# Side-chain recognition between a nanobody and a Bradyrhizobium methyltransferase

The target is a site-specific DNA-methyltransferase (adenine-specific) from Bradyrhizobium, or possibly one domain of it.

Target sequence: MTNTDLIEQSFAIAWSVLERTGELGEPNWSANFLLDEIIERFRCGERRRLVLSNYAIDAYRRQPIKLVS

Starting nanobody (VHH): QVKLEESGGGLVQAGRSLRLSCAASEHTSGIIVMGWFRQAPGKERESVAVILVLDDATSYADSVKGRFTISRDNAKKTLYLQMNSLKPEDTAVYYCAARSLANPDEPSWGQGTQVTVSS

Computed backbone of the complex, before any changes:
Amino acid sequence: MTNTDLIEQSFAIAWSVLERTGELGEPNWSANFLLDEIIERFRCGERRRLVLSNYAIDAYRRQPIKLVS
Amino acid sequence: QVKLEESGGGLVQAGRSLRLSCAASEHTSGIIVMGWFRQAPGKERESVAVILVLDDATSYADSVKGRFTISRDNAKKTLYLQMNSLKPEDTAVYYCAARSLANPDEPSWGQGTQVTVSS
Repeated sequence: MTNTDLIEQSFAIAWSVLERTGELGEPNWSANFLLDEIIERFRCGERRRLVLSNYAIDAYRRQPIKLVS
Repeated sequence: QVKLEESGGGLVQAGRSLRLSCAASEHTSGIIVMGWFRQAPGKERESVAVILVLDDATSYADSVKGRFTISRDNAKKTLYLQMNSLKPEDTAVYYCAARSLANPDEPSWGQGTQVTVSS
């Protein structure tokens, strides 16, 4: 599994969780937010797929207003 | 950097349909999400739809749900937006965008295609 596969799979997991719970807001803002959070944590050394996805989910849930645009 | 070219825009009557295409070329490996945005005159650019490359999962802005469909053809490296039941409020320049891990800090954008919906 490449580093690209890890980030992509972590992103897809986070997306799926938030979609199933009805929490996703504006689609492009949500995608970029989750990717930014995963990439940031990956750059800090995290390599466990479920830890990356949960980090992004937790960060998303802390946003008081899901932005549009 | 990924190169994106939109096509398929034009003038169309309300209630009709239009299909936009976005051809992705150069450095397409590593794209993980693609999407459509639109910008009407005097308004901020807004998201319309996204699709995830891994599993083709999609999401839509509320204003287009049920009317627009995002899809892609992996063999042709092409993203589509099928726009049904068009309204004058859909009038905008439509942009294709892609986020790639080759340039993870910056999405790539197309030049835009004009869609005008007349009543």

The site is mostly helical. On the target, Phe11, Trp15, Pro27 and Leu35 offer nonpolar surface, bordered by polar residues such as Glu8, Asn28, Asn32, Asp36 and Arg43. The starting binder meets it with all three CDR loops and part of its framework. Residues are numbered sequentially along each chain, without an antibody numbering scheme.

Every structure, gain, loss and neutral effect described here is a computational estimate, not a measurement. Each variant is built on, and compared with, the best design so far, called the working design.

## 1. G30D + V53T + S59Q

These replacements give a better predicted binder, which becomes the working design. In CDR2, Val53 only grazes target Glu8, whereas the hydroxyl-bearing Thr53 hydrogen-bonds to it. Binder Gln59 keeps the serine's packing against target Trp15 and Pro27, and its longer side chain reaches the backbone of target Leu24 for a hydrogen bond. CDR1 position 30 has no stable contact before or after. Both new bonds plausibly contribute, but the credit cannot be divided.

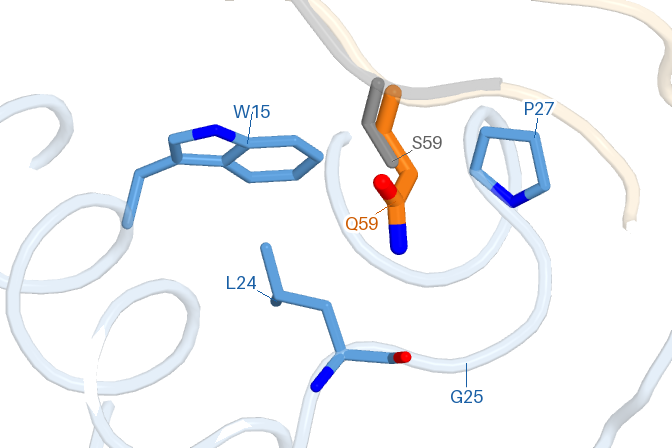
S59Q beside target Trp15, Leu24, Gly25 and Pro27, with the old side chain gray, the new one orange and target residues blue. Here and below, any dashes link polar atoms that lie close in one sampled model; the text goes by what most predictions agree on, which may be fewer bonds.

## 2. T58I

This replacement is predicted to be very harmful and is dropped. Thr58, in CDR2, only brushes target Glu19, yet with isoleucine the complex cannot be modelled reliably. So faint a contact does not explain the loss; the threonine may help shape the binder itself.

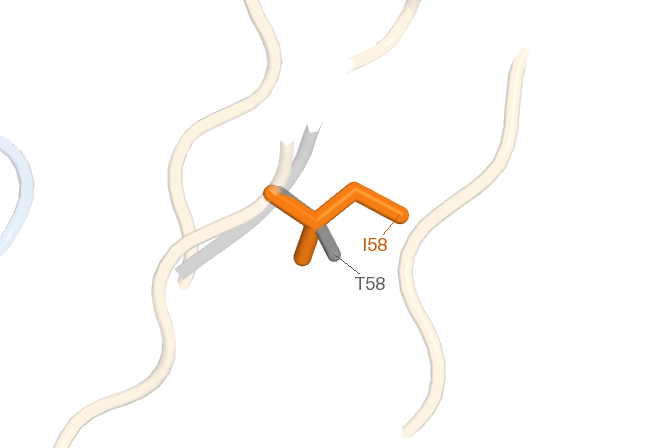
T58I overlaid on the earlier pose, with no target residue near enough to draw.

## 3. V33L + T53I + L101Y

The variant is a much poorer predicted binder and is set aside. No dependable complex emerges, so only the old contacts offer clues. Binder Val33 sits against target Phe11, Ala31 and Leu35, where leucine may be too long. Ile53 cannot make the threonine's hydrogen bond to target Glu8, and tyrosine adds bulk where binder Leu101 meets target Thr4 and Ile7. Any of these could be responsible.

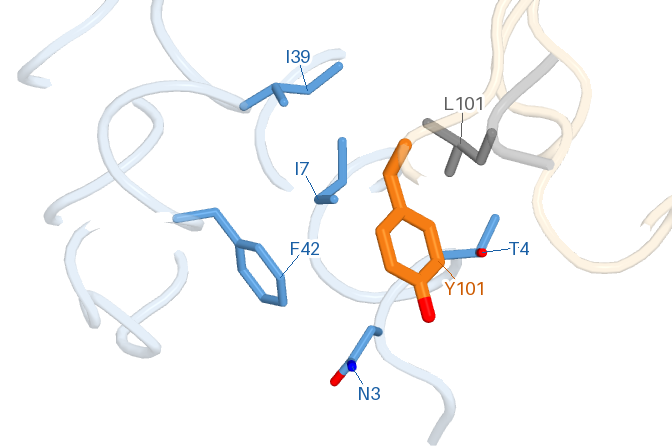
L101Y with target Asn3, Thr4, Ile7, Ile39 and Phe42.

## 4. V33S + R99D

Predicted binding falls sharply, and neither replacement is kept. In the working design, CDR3 Arg99 hydrogen-bonds to target Asn32, lies against Leu35 and forms a salt bridge with Asp36. Aspartate would bring a like charge toward Asp36, while binder Ser33 would withdraw nonpolar surface from target Phe11. Both are plausible causes, although the variant's placement is too uncertain to inspect.

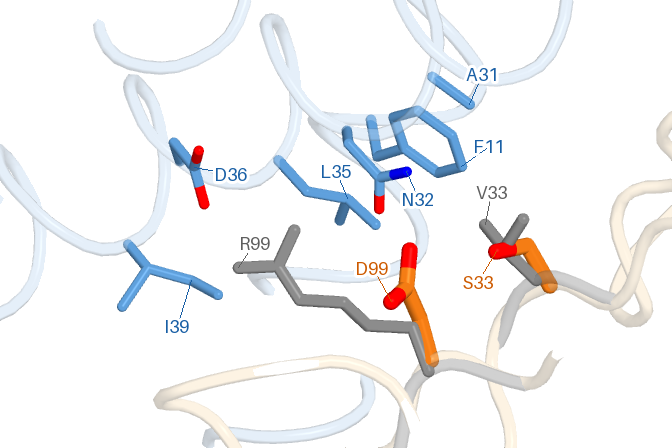
R99D and V33S overlaid on the earlier pose, with target Phe11, Ala31, Asn32, Leu35, Asp36 and Ile39.

## 5. V50Q + L52Y + R99L

This combination is far inferior by the score and is discarded. Val50 and Leu52 of CDR2 normally rest on target Trp15, with Leu52 also meeting Phe11. Glutamine and tyrosine bring size and polarity to this aromatic patch, and binder Leu99 cannot form the salt bridge. The model finds no convincing arrangement, and the effects cannot be separated.

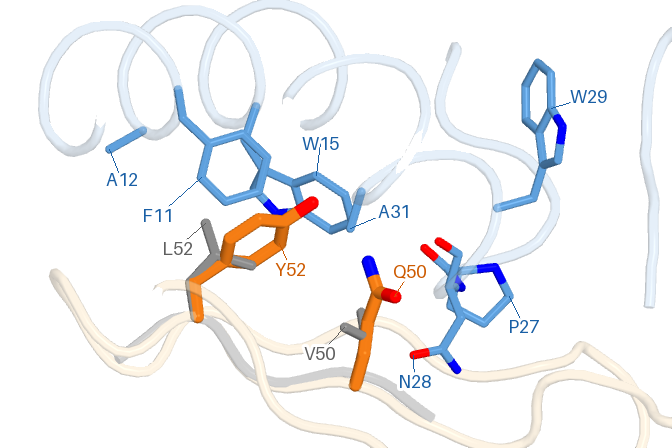
L52Y and V50Q overlaid on the earlier pose, with target residues including Phe11, Trp15, Pro27 and Asn28.

## 6. D55N

The replacement is predicted to be strongly harmful, so the working design stands. Neither aspartate nor asparagine holds a lasting target contact from this CDR2 position. Elsewhere, framework Trp36 and Ser47 lose hydrogen bonds to target Asn28, and Ser47 leaves Pro27, while binder Leu101 gains target Ile39. Any effect appears indirect, and the local contacts do not explain it.

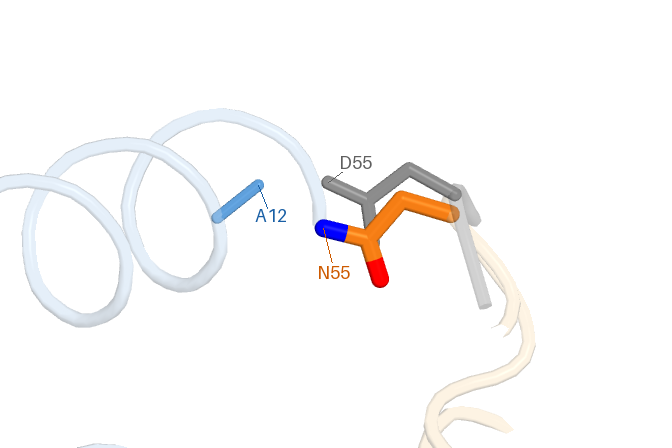
D55N near target Ala12.

## 7. L54A + A57G + L101F

Together these are predicted to be helpful, and all are carried forward. CDR3 Phe101 keeps the leucine's contacts with target Thr4 and Ile7 and extends to Asn3 and Phe42, as a broad ring can. In CDR2, the smaller Ala54 still meets target Glu8, and position 57 still only skims Trp15.

CDR1 also engages more fully: binder Asp30 hydrogen-bonds to target Thr4, and binder Ile32 adds packing on target Ile7 and Phe11. Some framework contacts with target Pro27 and Asn28 are lost. The gain belongs to the replacements as a group.

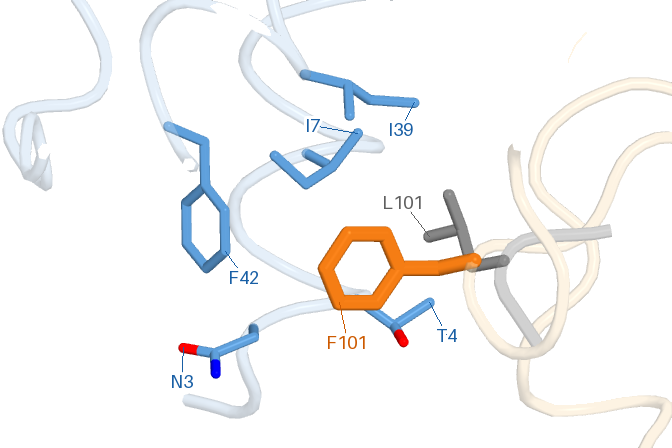
L101F with target Asn3, Thr4, Ile7, Ile39 and Phe42.

## 8. D55N

On this background the replacement yields a better predicted binder and is adopted. Binder Asp55 hardly reaches target Ala12, but Asn55 packs against it and hydrogen-bonds to target Ser16. A neutral amide can both donate and accept hydrogen bonds, and is easier to bury than a carboxylate.

The same replacement fares badly in variant 6. Perhaps the smaller neighbours Ala54 and Gly57 now let the loop settle where the amide is useful.

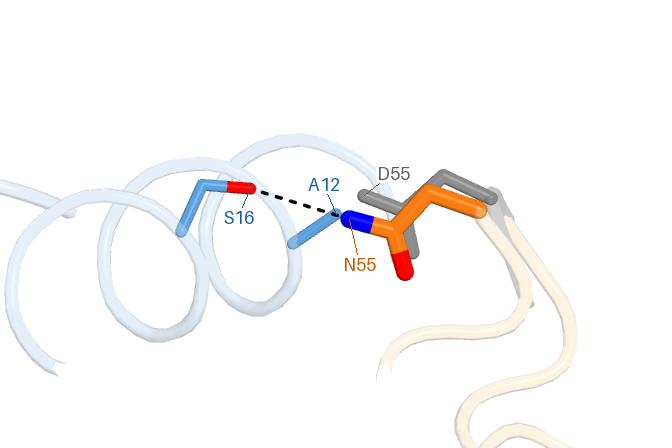
D55N with target Ala12 and Ser16.

## 9. S29G + L52I + F101Y

The set is predicted to be harmless but no improvement, and the working design is unchanged. Binder Ile52 keeps target Phe11 and Trp15 and adds Ala12, while binder Tyr101 retains target Thr4 and Ile7 but gives up Asn3 and Phe42. CDR1 position 29 remains marginal. Hydrogen bonds to target Thr4, Glu8 and Ser16 disappear, and binder Asn55 finds the backbone of target Ala12 instead. Gains and losses may offset each other.

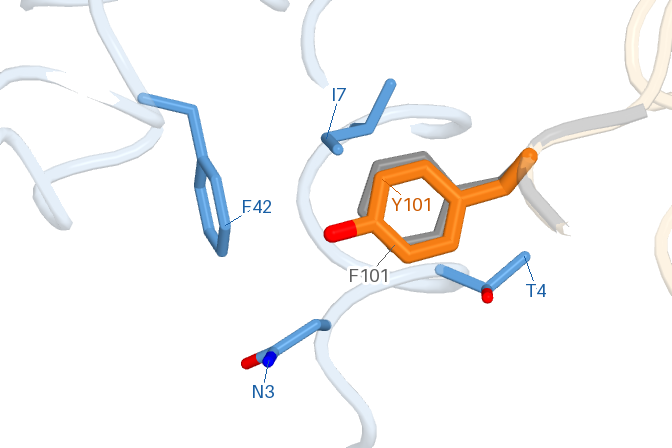
F101Y with target Asn3, Thr4, Ile7 and Phe42.

## 10. I32V + N55D

The pair makes a much poorer predicted binder and is rejected. Binder Ile32 spans target Ile7, Glu8, Phe11 and Leu35; valine, one carbon shorter, holds only Glu8 and Leu35. Binder Asp55 loses the bond to target Ser16 and most of the contact with Ala12. Variant 8 already shows that this reversal is unfavorable, so the valine's share is uncertain.

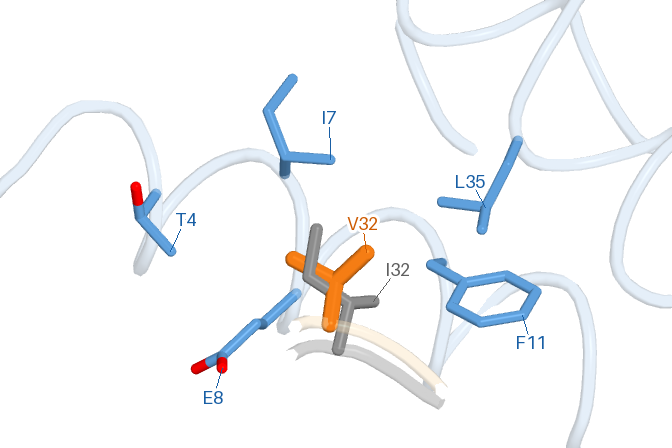
I32V with target Thr4, Ile7, Glu8, Phe11 and Leu35.

## 11. I32V + R99E + F101A

These replacements are predicted to be severely harmful and are not retained. No trustworthy complex is obtained. Binder Val32 and Ala101 both offer less nonpolar surface to the region around target Ile7, and binder Glu99 replaces the positive partner of target Asp36 with a negative charge. Lost packing and repulsion may both contribute.

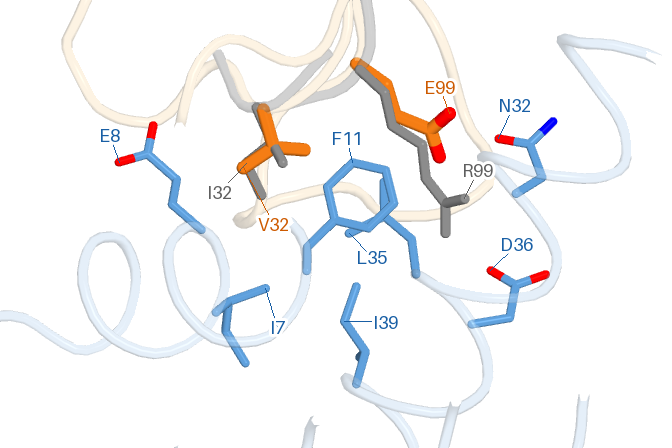
R99E and I32V overlaid on the earlier pose, with target residues including Ile7, Phe11, Asn32 and Asp36.

## 12. V50W + N55M + G57M

The variant is far inferior by the score and goes no further. Its larger CDR2 side chains do find partners: Trp50 meets target Phe11, Trp15 and Ala31 and hydrogen-bonds to Asn28, Met55 lies along target Glu8, Gln9 and Ala12, and Met57 covers target Phe11, Ala12 and Trp15.

The binder shifts, however. Its Ile32 leaves target Phe11 and Leu35, and the bonds to target Thr4 and Ser16 are lost. The added bulk seems to win local contacts at the expense of the overall fit.

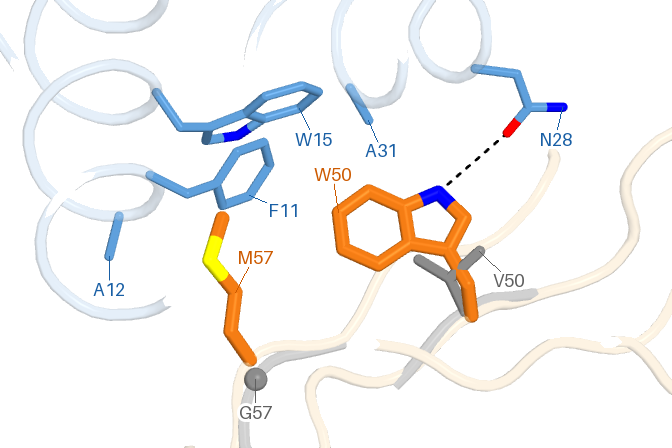
V50W and G57M with target Phe11, Ala12, Trp15, Asn28 and Ala31, the old binder overlaid on the new pose.

## 13. Q59S + F101L + E106T

A much poorer predicted binder results, and the working design stays. Binder Ser59 still touches target Trp15 and Pro27 but lacks the glutamine's hydrogen bonds to the backbone of Leu24 and Gly25. Binder Leu101 trades target Asn3 and Phe42 for Ile39. CDR3 position 106 has no persistent contact in either form. The lost backbone bonds are a plausible cause, though not an isolated one.

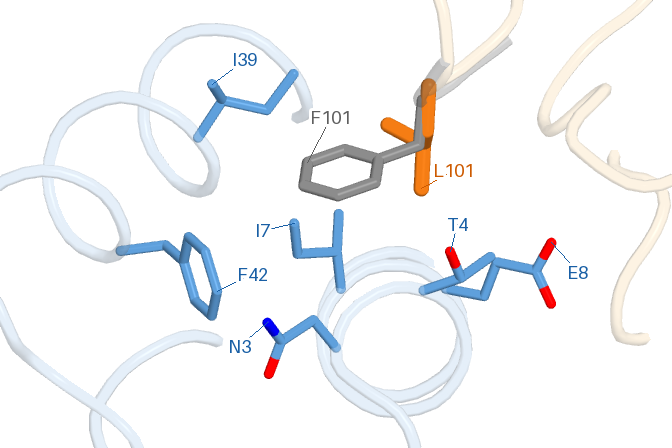
F101L with target Asn3, Thr4, Ile7, Glu8, Ile39 and Phe42.

## 14. Q59V

On its own, this replacement is predicted to be very harmful, and Gln59 is kept. Valine is short and branched, with no side-chain group able to bond to the target backbone at Leu24 and Gly25. The complex can no longer be placed with confidence, which suggests that this binder position needs both reach and polarity.

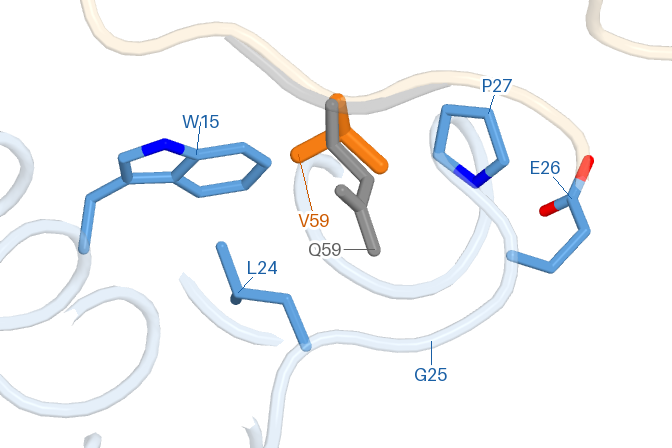
Q59V overlaid on the earlier pose, with target Trp15, Leu24, Gly25, Glu26 and Pro27.

## 15. F101L

The replacement is predicted to be harmless, with no clear gain, so Phe101 remains. Leucine preserves packing on target Thr4 and Ile7. Contacts with target Asn3 and Phe42 go, as does binder Asp30's bond to Thr4, apparently at little cost. The ring is therefore dispensable here, and its loss alone does not account for variant 13.

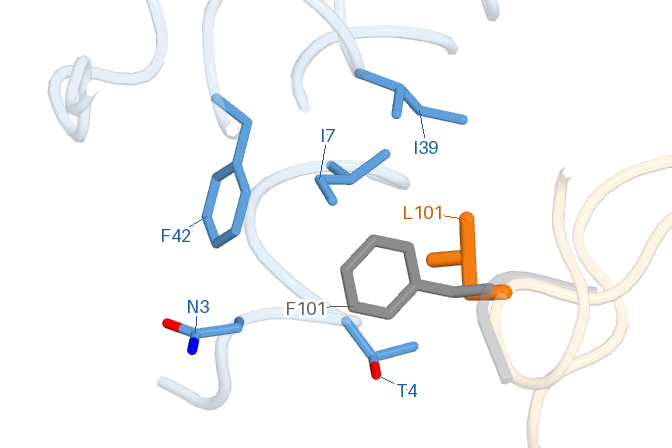
F101L with target Asn3, Thr4, Ile7, Ile39 and Phe42.

## 16. Q59S + F101L + A102E

Predicted binding drops steeply, and the variant is abandoned. Binder Ser59 again forfeits the backbone bonds to target Leu24 and Gly25, and binder Leu101 meets target Thr4, Ile7 and Ile39. CDR3 position 102 makes no regular contact as alanine or glutamate. Since F101L alone is neutral, Q59S is the likeliest cause shared with variant 13, although the added charge may matter too.

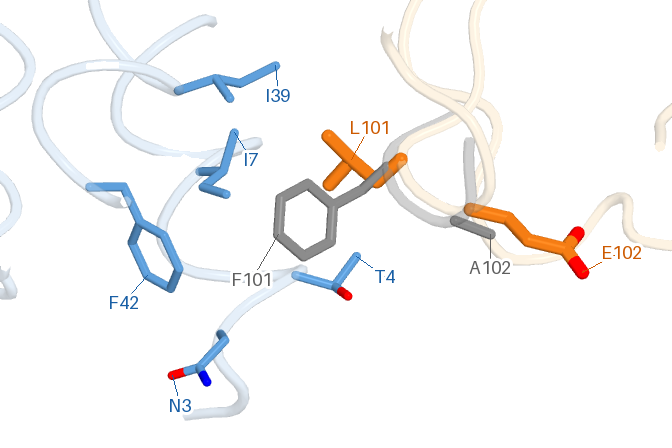
F101L and A102E with target Asn3, Thr4, Ile7, Ile39 and Phe42.

## 17. E106T + P107W

This pair is predicted to be helpful and enters the working design. Neither original CDR3 residue has a sustained target contact, and Thr106 gains none. Binder Trp107, however, hydrogen-bonds to target Asn28 and Asn32. Unlike proline, tryptophan has donors in both its ring and its backbone, which suit these amides. It is the likelier source of the gain, though it is not tested alone.

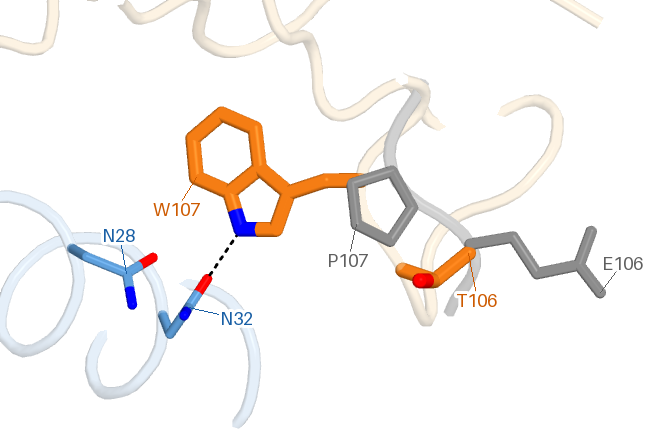
P107W and E106T with target Asn28 and Asn32.

## 18. R99S

The variant is a far poorer predicted binder, so Arg99 stays. Serine is too short to reproduce the arginine's combined contacts with target Asn32, Leu35 and Asp36, and no credible complex is found. Because this single replacement introduces no negative charge, losing the arginine is evidently costly even without repulsion.

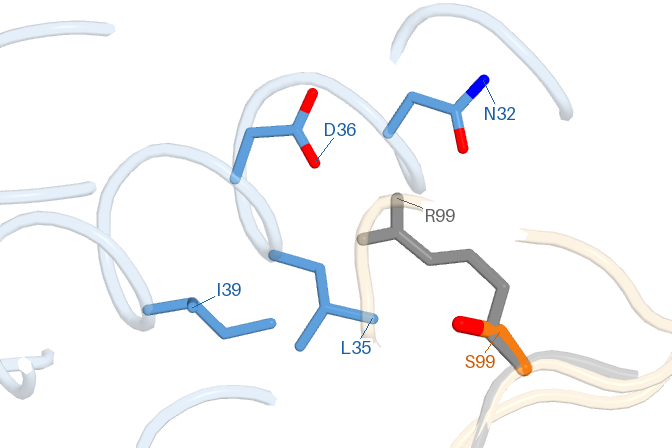
R99S overlaid on the earlier pose, with target Asn32, Leu35, Asp36 and Ile39.

## 19. V50Y

This replacement is predicted to be strongly harmful and is not adopted. Binder Val50 fits against target Trp15 and Pro27, whereas tyrosine leaves the docking unresolved. Crowding is a reasonable inference, consistent with the poor showing of the variants carrying glutamine or tryptophan here.

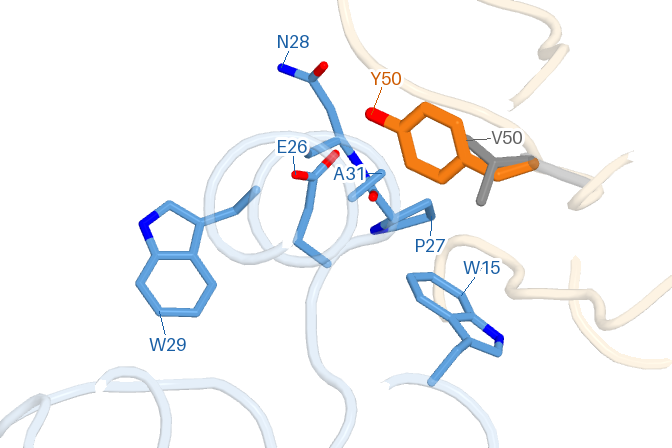
V50Y overlaid on the earlier pose, with target Trp15, Glu26, Pro27, Asn28, Trp29 and Ala31.

## The resulting design

The best design is variant 17, carrying G30D + V53T + L54A + D55N + A57G + S59Q + L101F + E106T + P107W. It is a far better predicted binder than the start, and its interface is modelled with confidence.

Final sequence: QVKLEESGGGLVQAGRSLRLSCAASEHTSDIIVMGWFRQAPGKERESVAVILTANDGTQYADSVKGRFTISRDNAKKTLYLQMNSLKPEDTAVYYCAARSFANPDTWSWGQGTQVTVSS

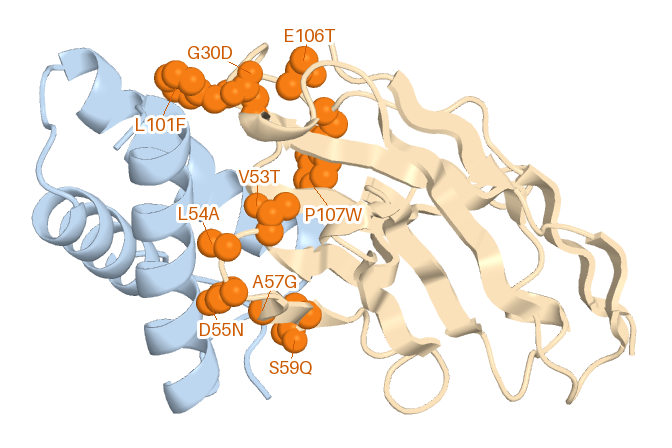
The whole final complex, with the target pale blue, the binder pale orange and side chains that differ from the start as orange spheres.

## What the target wants from a binder

The predictions favor compact nonpolar side chains over target Phe11, Trp15, Pro27 and Leu35, supplied by binder Ile32, Val33, Val50 and Leu52. Position 101 appears more tolerant, with phenylalanine or leucine covering target Thr4 and Ile7.

Around this packing, they favor long polar side chains at two binder positions: Arg99 for target Asn32 and Asp36, and Gln59 for the backbone of target Leu24 and Gly25. Binder Asn55 suits target Ser16, but helps only in the background containing Ala54, Gly57 and Phe101. Binder Thr53 against target Glu8, and binder Trp107 against target Asn28 and Asn32, are supported as members of successful combinations. The starting salt bridge from binder Asp105 to target Arg43 persists, as does framework packing on target Asn28, though neither is tested directly.

The predictions argue against replacing Arg99, shortening Gln59, enlarging Val50 or crowding CDR2 with bulky side chains. They also disfavor isoleucine in place of binder Thr58, a position that matters despite having almost no contact with the target.